Mutating a nanobody against a PAAR domain protein

The target, a PAAR domain-containing protein from Pseudomonadota: MIAKSEAYQSDACLERKNMIVPVVCIGDRTSHGGEVIEGFPHADVNGRIPAGVGHQVSCPKCGGTYPIVGPGPGPTLNNIEIAADGMSTACGAKLIAKETDVKLG

The starting binder, a 120-residue nanobody (VHH): EVQLVESGGGLVQPGGSLRLSCAASGFTFSTYNMAWFRQAPGKEREFVAESFYEGIKFYGASVVGRFTMSRDDSKNTVYLQMNSLRAEDTAVYYCAASNSRESGGDYDYWGQGTLVTVSS

Computed backbone of the complex, before any changes:
Amino acid sequence: MIAKSEAYQSDACLERKNMIVPVVCIGDRTSHGGEVIEGFPHADVNGRIPAGVGHQVSCPKCGGTYPIVGPGPGPTLNNIEIAADGMSTACGAKLIAKETDVKLG
Amino acid sequence: EVQLVESGGGLVQPGGSLRLSCAASGFTFSTYNMAWFRQAPGKEREFVAESFYEGIKFYGASVVGRFTMSRDDSKNTVYLQMNSLRAEDTAVYYCAASNSRESGGDYDYWGQGTLVTVSS
């Protein structure tokens, strides 16, 4: 049965409530010694710019820049999944979030 | 009954500032993304700002750097601090709420709006 009231919304909210998502931002490093260099324009996470799938990451080990690849944690900005700690780039590097949780605005 | 009630609109000179408030009731405020939209006469509604999850804020290109959104979950209230106002910021400003995992998606609740007029 689909609840039509606040109770149904409460069930859906369990997927989002109290989750700490370690968001990856411009300047965050990778396991290859690289750095996230692109992110969502006009977005802010505690003064930093969050990144998403497809945004570019420099890689000194592999040479050049490589996009962040999915799958992501699910949440999106402008239909692009937000990047989180432990996700990969196309060259196989792992993203290392400097922020360990999402902060209140 | 769900309500979103905007306040703080008014007449202001170019270069001035205003702070809008949106008081929310009738739903679990802390689990919702809160957003501001605006609509000028004869134009389509325009995205202004969203507080997405607990700590992600996202702004429209026309207001970034000038407007700052904040929220106070203890008061079930969101704010829009509008600085360096311009004539093109004249509009009715609406508060909206969504339980979506996607920014810019469908919004479940809308306020009635508060008019901001920027004129010398």

Residues are numbered sequentially along each chain, without an antibody numbering scheme. The site is made mostly of target loops, notably H42 to V45 and P75 to N78, with I82 nearby and R16 contributed by a helix. In the nanobody's CDR2, F52, Y53, I56 and F58 rest their side chains on these loops, while the backbones of K57 and Y59 hydrogen-bond to those of target D44 and H42. In CDR3, R101 and S103 form backbone bonds with target T76, and framework residue V64 touches target H42.

All structures here are computed, as is every verdict on whether binding rises, falls or holds; nothing is measured. Mutations are always in the nanobody, and each variant is built on and compared with the incumbent, the best design up to that point.

1. R101Y replaces a CDR3 arginine that lies against target R16 and shares a backbone hydrogen bond with target T76. Computed binding goes down sharply, and the variant is dropped. No reliable pose emerges. In the starting context, a rigid ring may be unable to follow the path of the flexible arginine, unsettling the backbone bond as well.

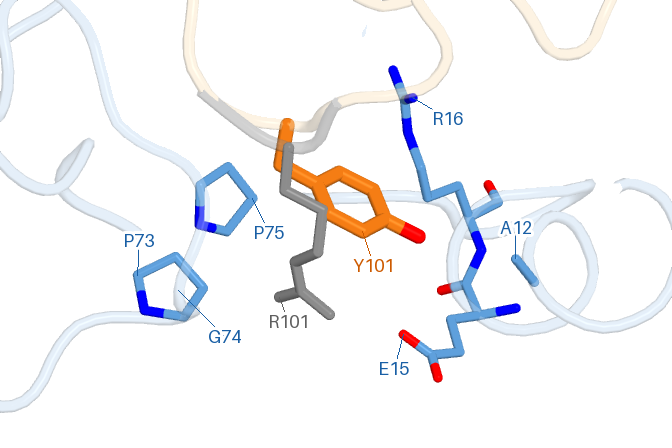
R101Y, overlaid on the earlier pose near target R16 and P73 to P75, with the old side chain gray, the new one orange and target residues blue. Dashes in these pictures mark polar contacts in a single prediction; the description keeps to bonds found in a majority of the models.

2. Y53H/F58G/Y59R alters three aromatic residues of CDR2. Y53 touches target P75, F58 covers target H42, A43 and N78, and Y59 pairs its backbone with target H42. The combination is predicted to be strongly deleterious and is discarded. The complex cannot be modelled with confidence. Lost ring surface and a loosened backbone at glycine are plausible causes, but the three mutations cannot be separated.

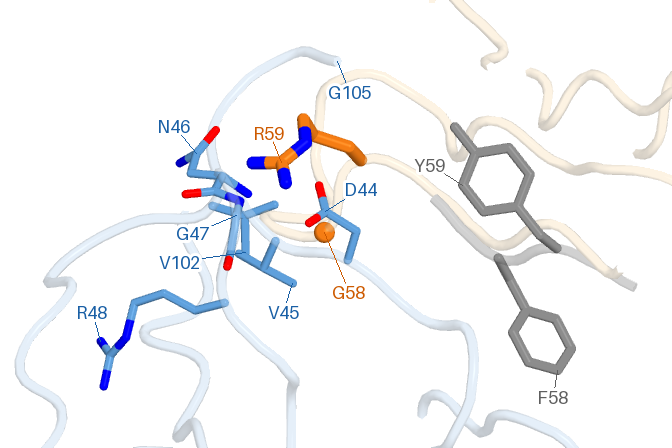
Y59R and F58G, overlaid on the earlier pose near target D44 to R48.

3. E54Q/K57I/R101Y removes three charges. E54 grazes target V102 and K103, K57 makes the backbone bond to target D44, and R101 contacts target R16 and T76. Predicted binding is stronger, and this variant becomes the incumbent. The pose shifts: Y53 gains target V23 and P73, I56 trades target V45 for P50, and S103 loses a bond to the backbone of target N78. Of the new residues, Q54 has no steady contact, I57 keeps the D44 bond, and Y101 only brushes target G74 to T76. Since R101Y alone is deleterious, one or both CDR2 mutations apparently change its context, perhaps by letting that loop settle onto a nonpolar patch.

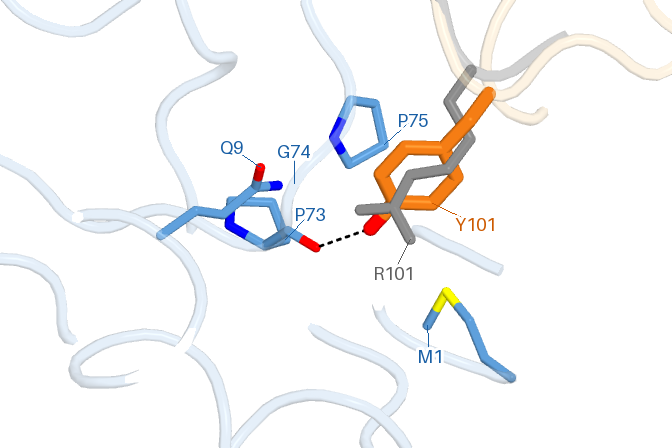
R101Y near target P73 to P75, with the old binder overlaid on the new pose.

4. I57F puts a ring at a CDR2 position whose contact is the backbone bond to target D44. Predicted affinity is lower, so I57 stays. The bond survives, but the pose moves: Y53 leaves target V23 and P73, and I56 exchanges target P50 for V45 and V102. The ring finds no partner of its own and seems to cost its neighbors their packing.

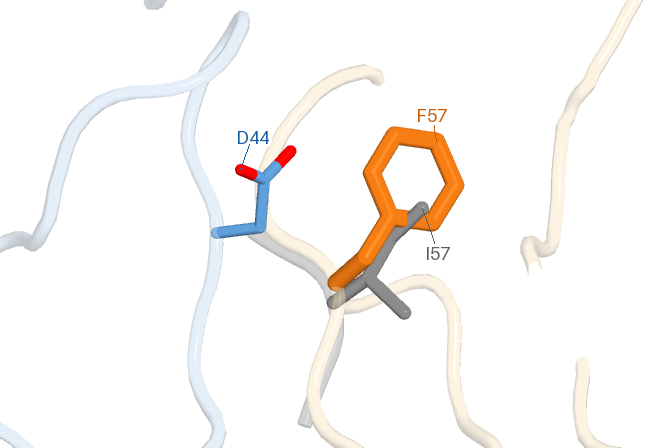
I57F beside target D44.

5. Q54Y enlarges a CDR2 residue that has no lasting contact with the target. The mutation is expected to reduce affinity and is not kept. Y54 does reach target P75, I82 and L104, and S103 regains its bond to target N78, but in the shifted pose Y53 loses target V23, P73 and P75. The adjacent tyrosines probably compete for one surface, so the new contacts displace existing ones.

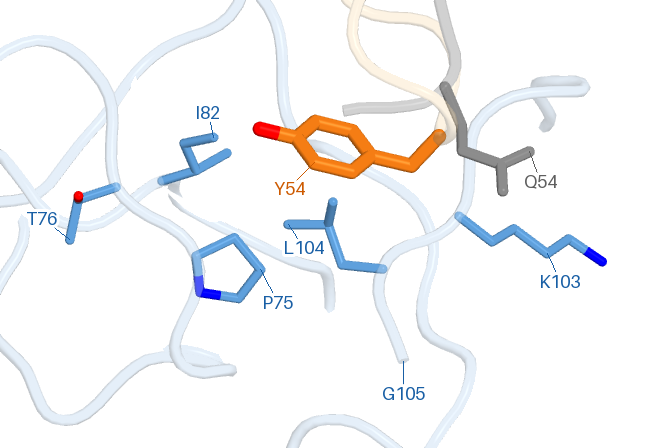
Q54Y with target P75, I82 and L104.

6. F58K/Y101F/S103T spans both loops. F58 lies on target H42, A43 and L77, Y101 skims target G74 to T76, and S103 bonds to the backbone of target T76 while touching L77. Computed binding goes down, leaving the incumbent in place. K58 keeps target L77 and hydrogen-bonds to N78, but gives up H42 and A43. F101 makes a backbone bond with target T76, while T103 bonds to the backbone of target N78 instead. The new polar contacts may not repay the lost ring packing, though no single mutation can be blamed.

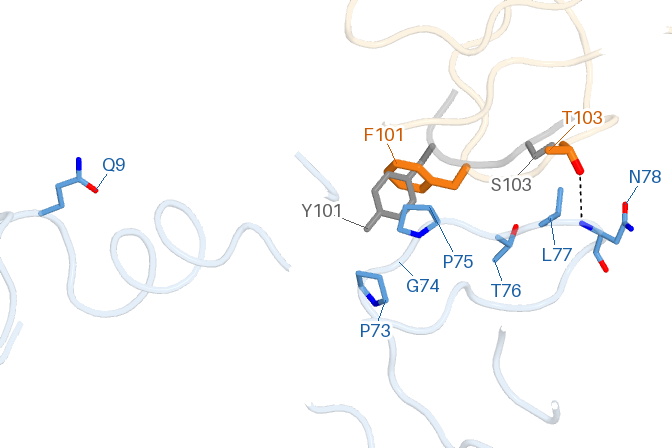
Y101F and S103T with target P73 to N78.

7. I56L swaps one isomer for another in CDR2, where the isoleucine sits among target V23, P50 and I82. Predicted binding is much weaker, and the isoleucine is retained. No trustworthy pose is found. Because size and hydrophobicity hardly change, shape is the likely issue: isoleucine branches next to the backbone and leucine one carbon farther out, so they fill different spaces.

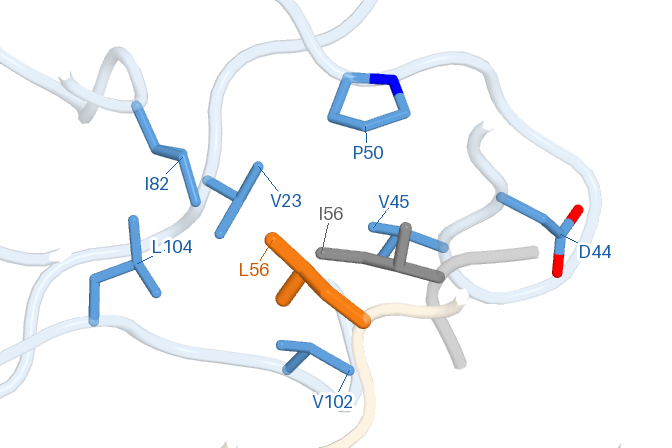
I56L among target V23, V45, P50 and I82.

8. Q54Y/I57Y/F58A redistributes the rings of CDR2. Q54 has no regular partner, I57 holds the backbone bond to target D44, and F58 covers target H42, A43 and L77. The set is predicted to be deleterious and goes no further. Y54 contacts target M19, P75, I82 and L104, Y57 keeps the bond, and A58 scarcely reaches the phenylalanine's former partners. As the pose shifts, I56 picks up target V45 and Y53 again loses target V23, P73 and P75. The echo of variant 5 suggests the same competition between tyrosines.

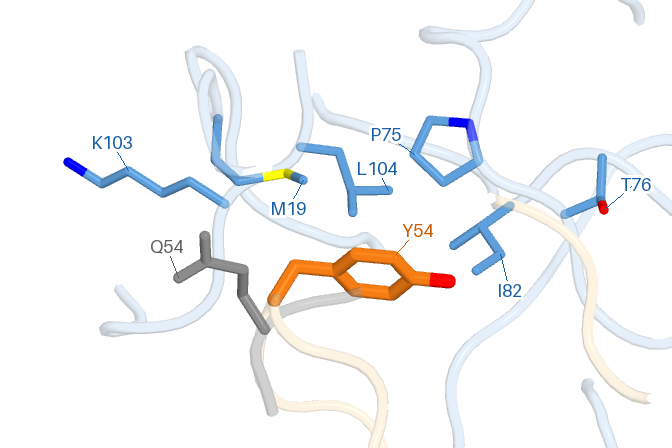
Q54Y near target M19, P75, I82 and L104, with the old binder overlaid on the new pose.

9. I57P introduces proline where the nanobody backbone pairs with target D44. Predicted affinity is far lower, and the variant is set aside. It yields no dependable pose. Proline lacks an amide hydrogen and restricts backbone angles, either of which could break the pairing that lysine, isoleucine, phenylalanine and tyrosine all support.

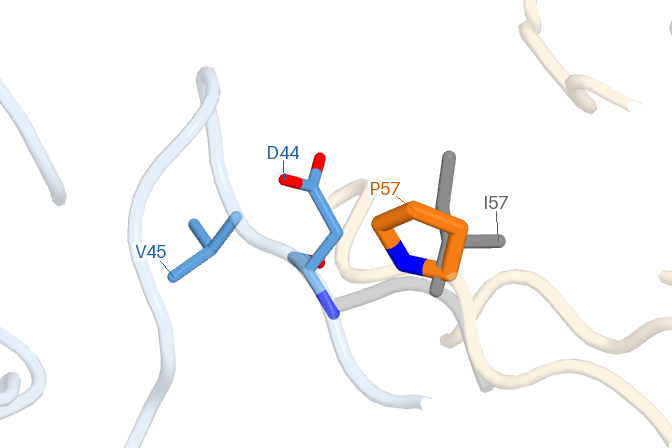
I57P, overlaid on the earlier pose beside target D44 and V45.

10. Y101F removes the hydroxyl from a CDR3 ring in light contact with target G74, P75 and T76. The mutation is predicted to be neutral, and Y101 remains. F101 likewise just grazes target P75 and T76, so the hydroxyl appears to contribute little. This also points toward the other two mutations as the source of the decline in variant 6.

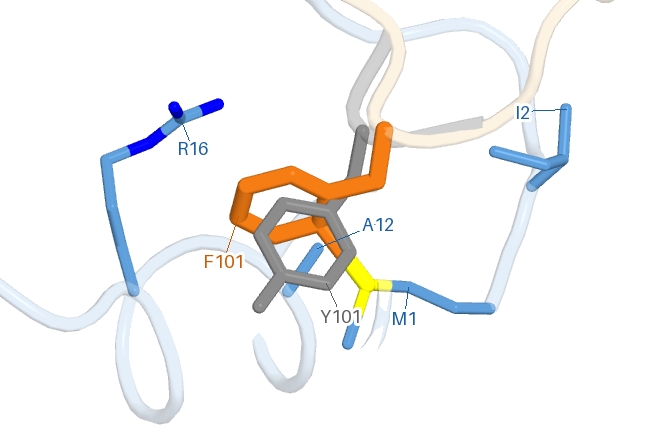
Y101F near target A12 and R16, with the old binder overlaid on the new pose.

11. Y53K/Q54Y/Y101L changes Y53, which rests on target V23, P73 and P75, together with the unengaged Q54 and the lightly engaged Y101. Computed binding goes down steeply, and the incumbent stands. No convincing complex forms in the model. A charged lysine is probably a poor substitute for a ring on valine and proline, but Q54Y is already unfavorable alone and the share of Y101L is unknown.

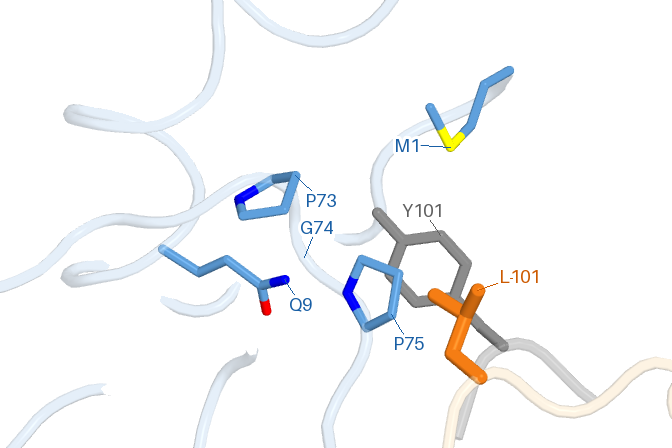
Y101L, overlaid on the earlier pose near target P73 to P75.

12. F58L exchanges the ring lying on target H42, A43 and L77 for an aliphatic side chain. This is expected to reduce affinity, so F58 is kept. L58 touches the same residues. Elsewhere, I56 gains target V45, S103 bonds to the backbone of target N78, and Y53 loses target P73. These contacts do not clearly explain the result; a flat ring may simply cover the patch more closely.

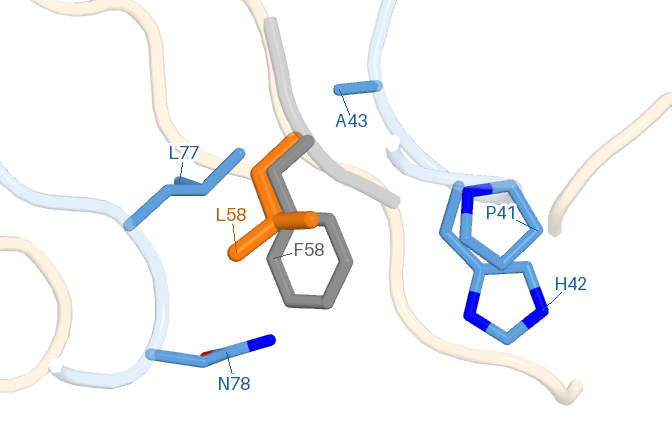
F58L with target H42, A43, L77 and N78.

13. Y53F/G55F/I56V reworks the tip of CDR2. Y53 contacts target V23, P73 and P75, G55 passes close to target D44 and V45, and I56 meets target V23, P50 and I82. Predicted binding is far weaker, and none of the mutations is adopted. The variant has no well-defined pose. A bulky ring in place of glycine could distort the turn, and valine could underfill the space at 56, but neither effect is isolated.

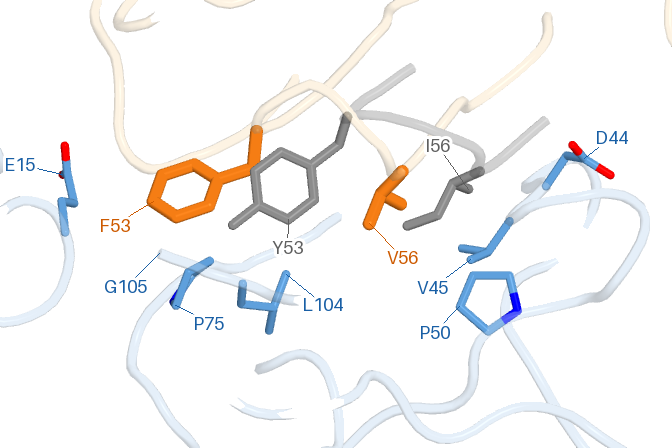
Y53F and I56V with target V45, P50, P75 and L104.

14. Q54E restores the original glutamate at a position without a steady target contact. The reversion is predicted to be strongly deleterious, and Q54 stays. No credible pose remains, an effect that direct contacts do not explain. A negative charge may be costly near target V21, V23 and L104 in the incumbent's pose. The starting design does dock with E54, so the penalty evidently depends on the accompanying residues.

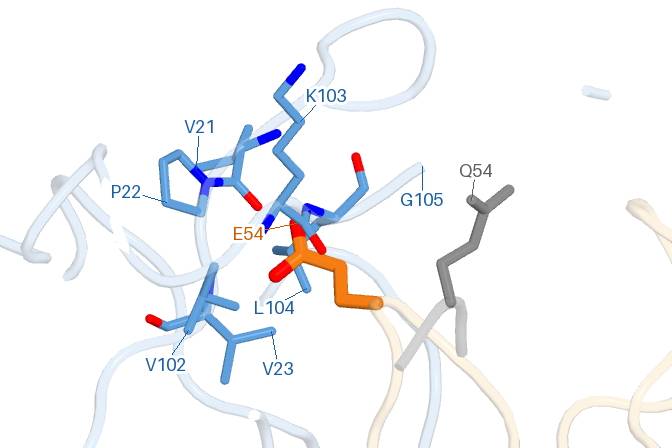
Q54E, overlaid on the earlier pose near target V21 to V23 and V102 to G105.

15. F52T/S98G/D106S replaces a CDR2 ring that lies on target P75, T76 and I82, along with two CDR3 residues that make no consistent target contact. Predicted affinity is much lower, and the variant is rejected. Its placement on the target is uncertain. Loss of the F52 packing is the most direct explanation, although the other mutations could disturb the shape of CDR3.

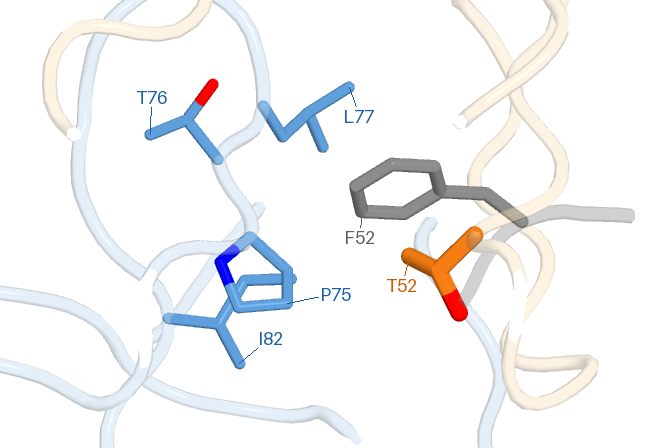
F52T with target P75, T76, L77 and I82.

16. Y101H puts a smaller, more polar ring in place of the tyrosine that brushes target G74 to T76. Computed binding is essentially unchanged, and the incumbent is retained. In a shifted pose, H101 touches target Y8 and D11 and forms a backbone bond with T76. Like variant 10, this suggests that the position now accepts several kinds of ring without depending on a particular partner.

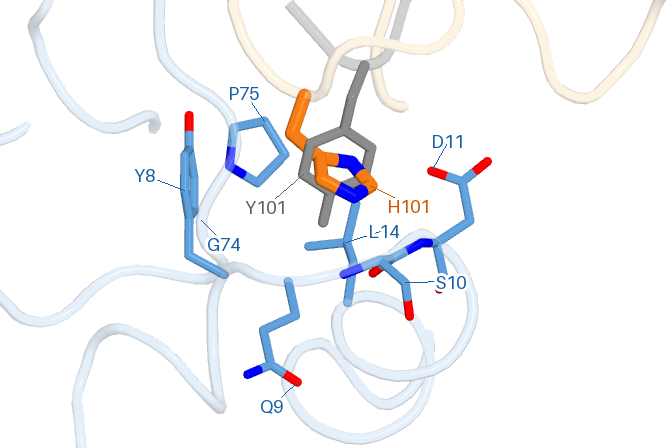
Y101H with target Y8, D11, G74 and P75.

17. E102D shortens a CDR3 acid that only just reaches target T76. The mutation is expected to enhance affinity, and the variant becomes the incumbent. D102 sits against target T76 and hydrogen-bonds to both its backbone and its side chain. The charge is the same, so the benefit probably comes from geometry: the shorter chain positions the carboxylate well and has less flexibility to lose.

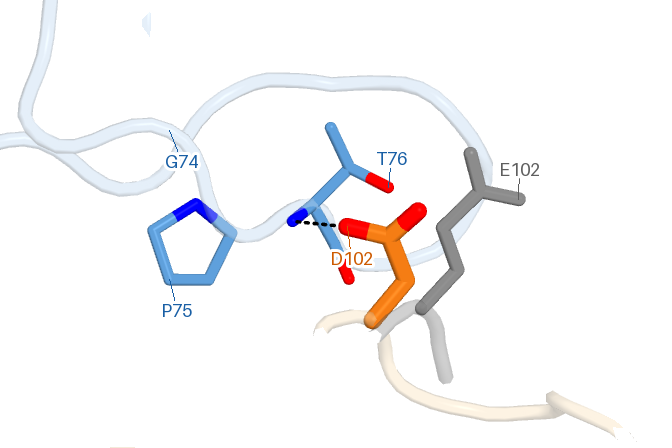
E102D with target G74, P75 and T76.

18. I57D places an acid at the position backbone-bonded to target D44. Computed binding goes down by a wide margin, and I57 is preserved. No pose can be assigned with confidence. Repulsion from target D44 is a likely cause, and aspartate may also disfavor the extended backbone that the pairing requires.

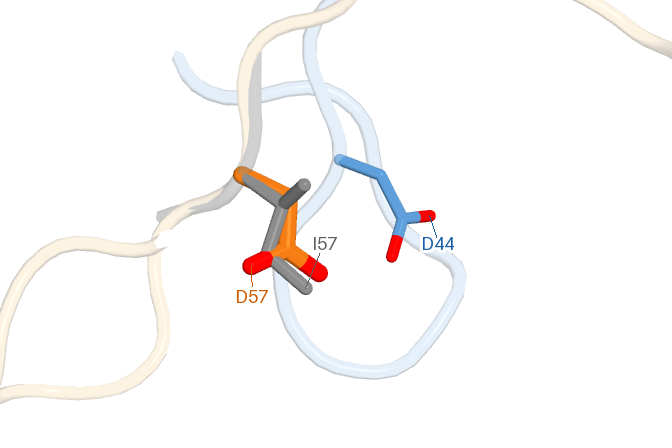
I57D, overlaid on the earlier pose beside target D44.

19. Y53W enlarges the CDR2 ring that now contacts target V23, P73, P75 and I82. It is predicted to be beneficial, and this variant takes over as the incumbent. W53 keeps target V23, P75 and I82, gives up P73, and adds V21 and G74. The broader indole probably covers this nonpolar patch more fully, without the competition created by a second ring at 54.

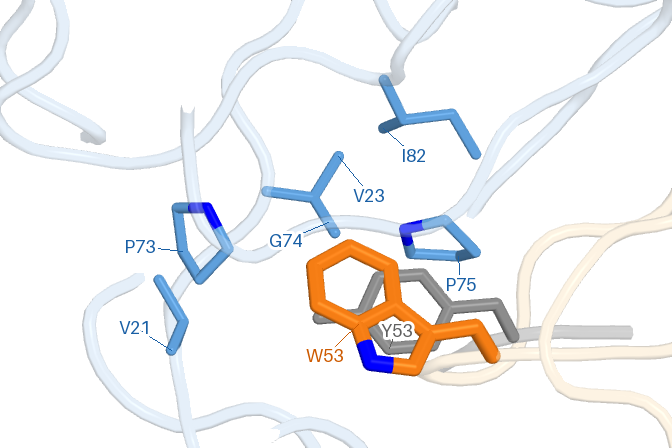
Y53W with target V21, V23, P73 to P75 and I82.

The best design overall carries Y53W/E54Q/K57I/R101Y/E102D: EVQLVESGGGLVQPGGSLRLSCAASGFTFSTYNMAWFRQAPGKEREFVAESFWQGIIFYGASVVGRFTMSRDDSKNTVYLQMNSLRAEDTAVYYCAASNSYDSGGDYDYWGQGTLVTVSS

Its predicted binding is far stronger than that of the starting nanobody, and its interface is modelled with confidence. In this complex Q54 hydrogen-bonds to the backbone of target V21, N99 makes a backbone bond to target K17, and Y101 rests on target R16, G74 and P75 while bonding to the backbone of P73.

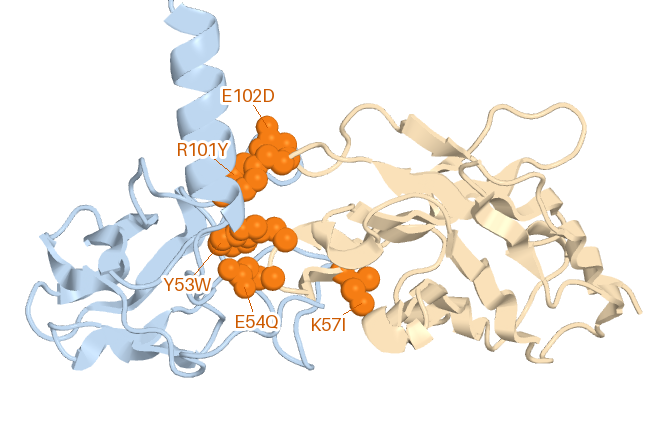
The whole final complex, with the target pale blue, the binder pale orange and the side chains that differ from the start as orange spheres.

On this target, the predictions favor a nonpolar CDR2 surface held in register by backbone hydrogen bonds. Nanobody position 53 does best with tryptophan over target V21, V23, P75 and I82, and position 56 with isoleucine against target V23, V45, P50 and I82. Phenylalanine is preferred at 58, on target H42, A43 and L77. It also seems worth keeping at 52, on target P75, L77 and I82, though that position is never mutated alone. Positions 57 and 59 supply the backbone pairing with target D44 and H42, with isoleucine favored at 57 and neutral glutamine at 54. In CDR3, a short acid at 102 and the backbone of S103 grip target T76, while tyrosine, phenylalanine and histidine serve about equally at 101 once Q54 and I57 are present.

The predictions argue against an acid or a competing tyrosine at 54, leucine at 56, proline, aspartate or a bulky ring at 57, and replacing the ring at 58. Added contacts appear to help only when they leave the neighboring packing intact.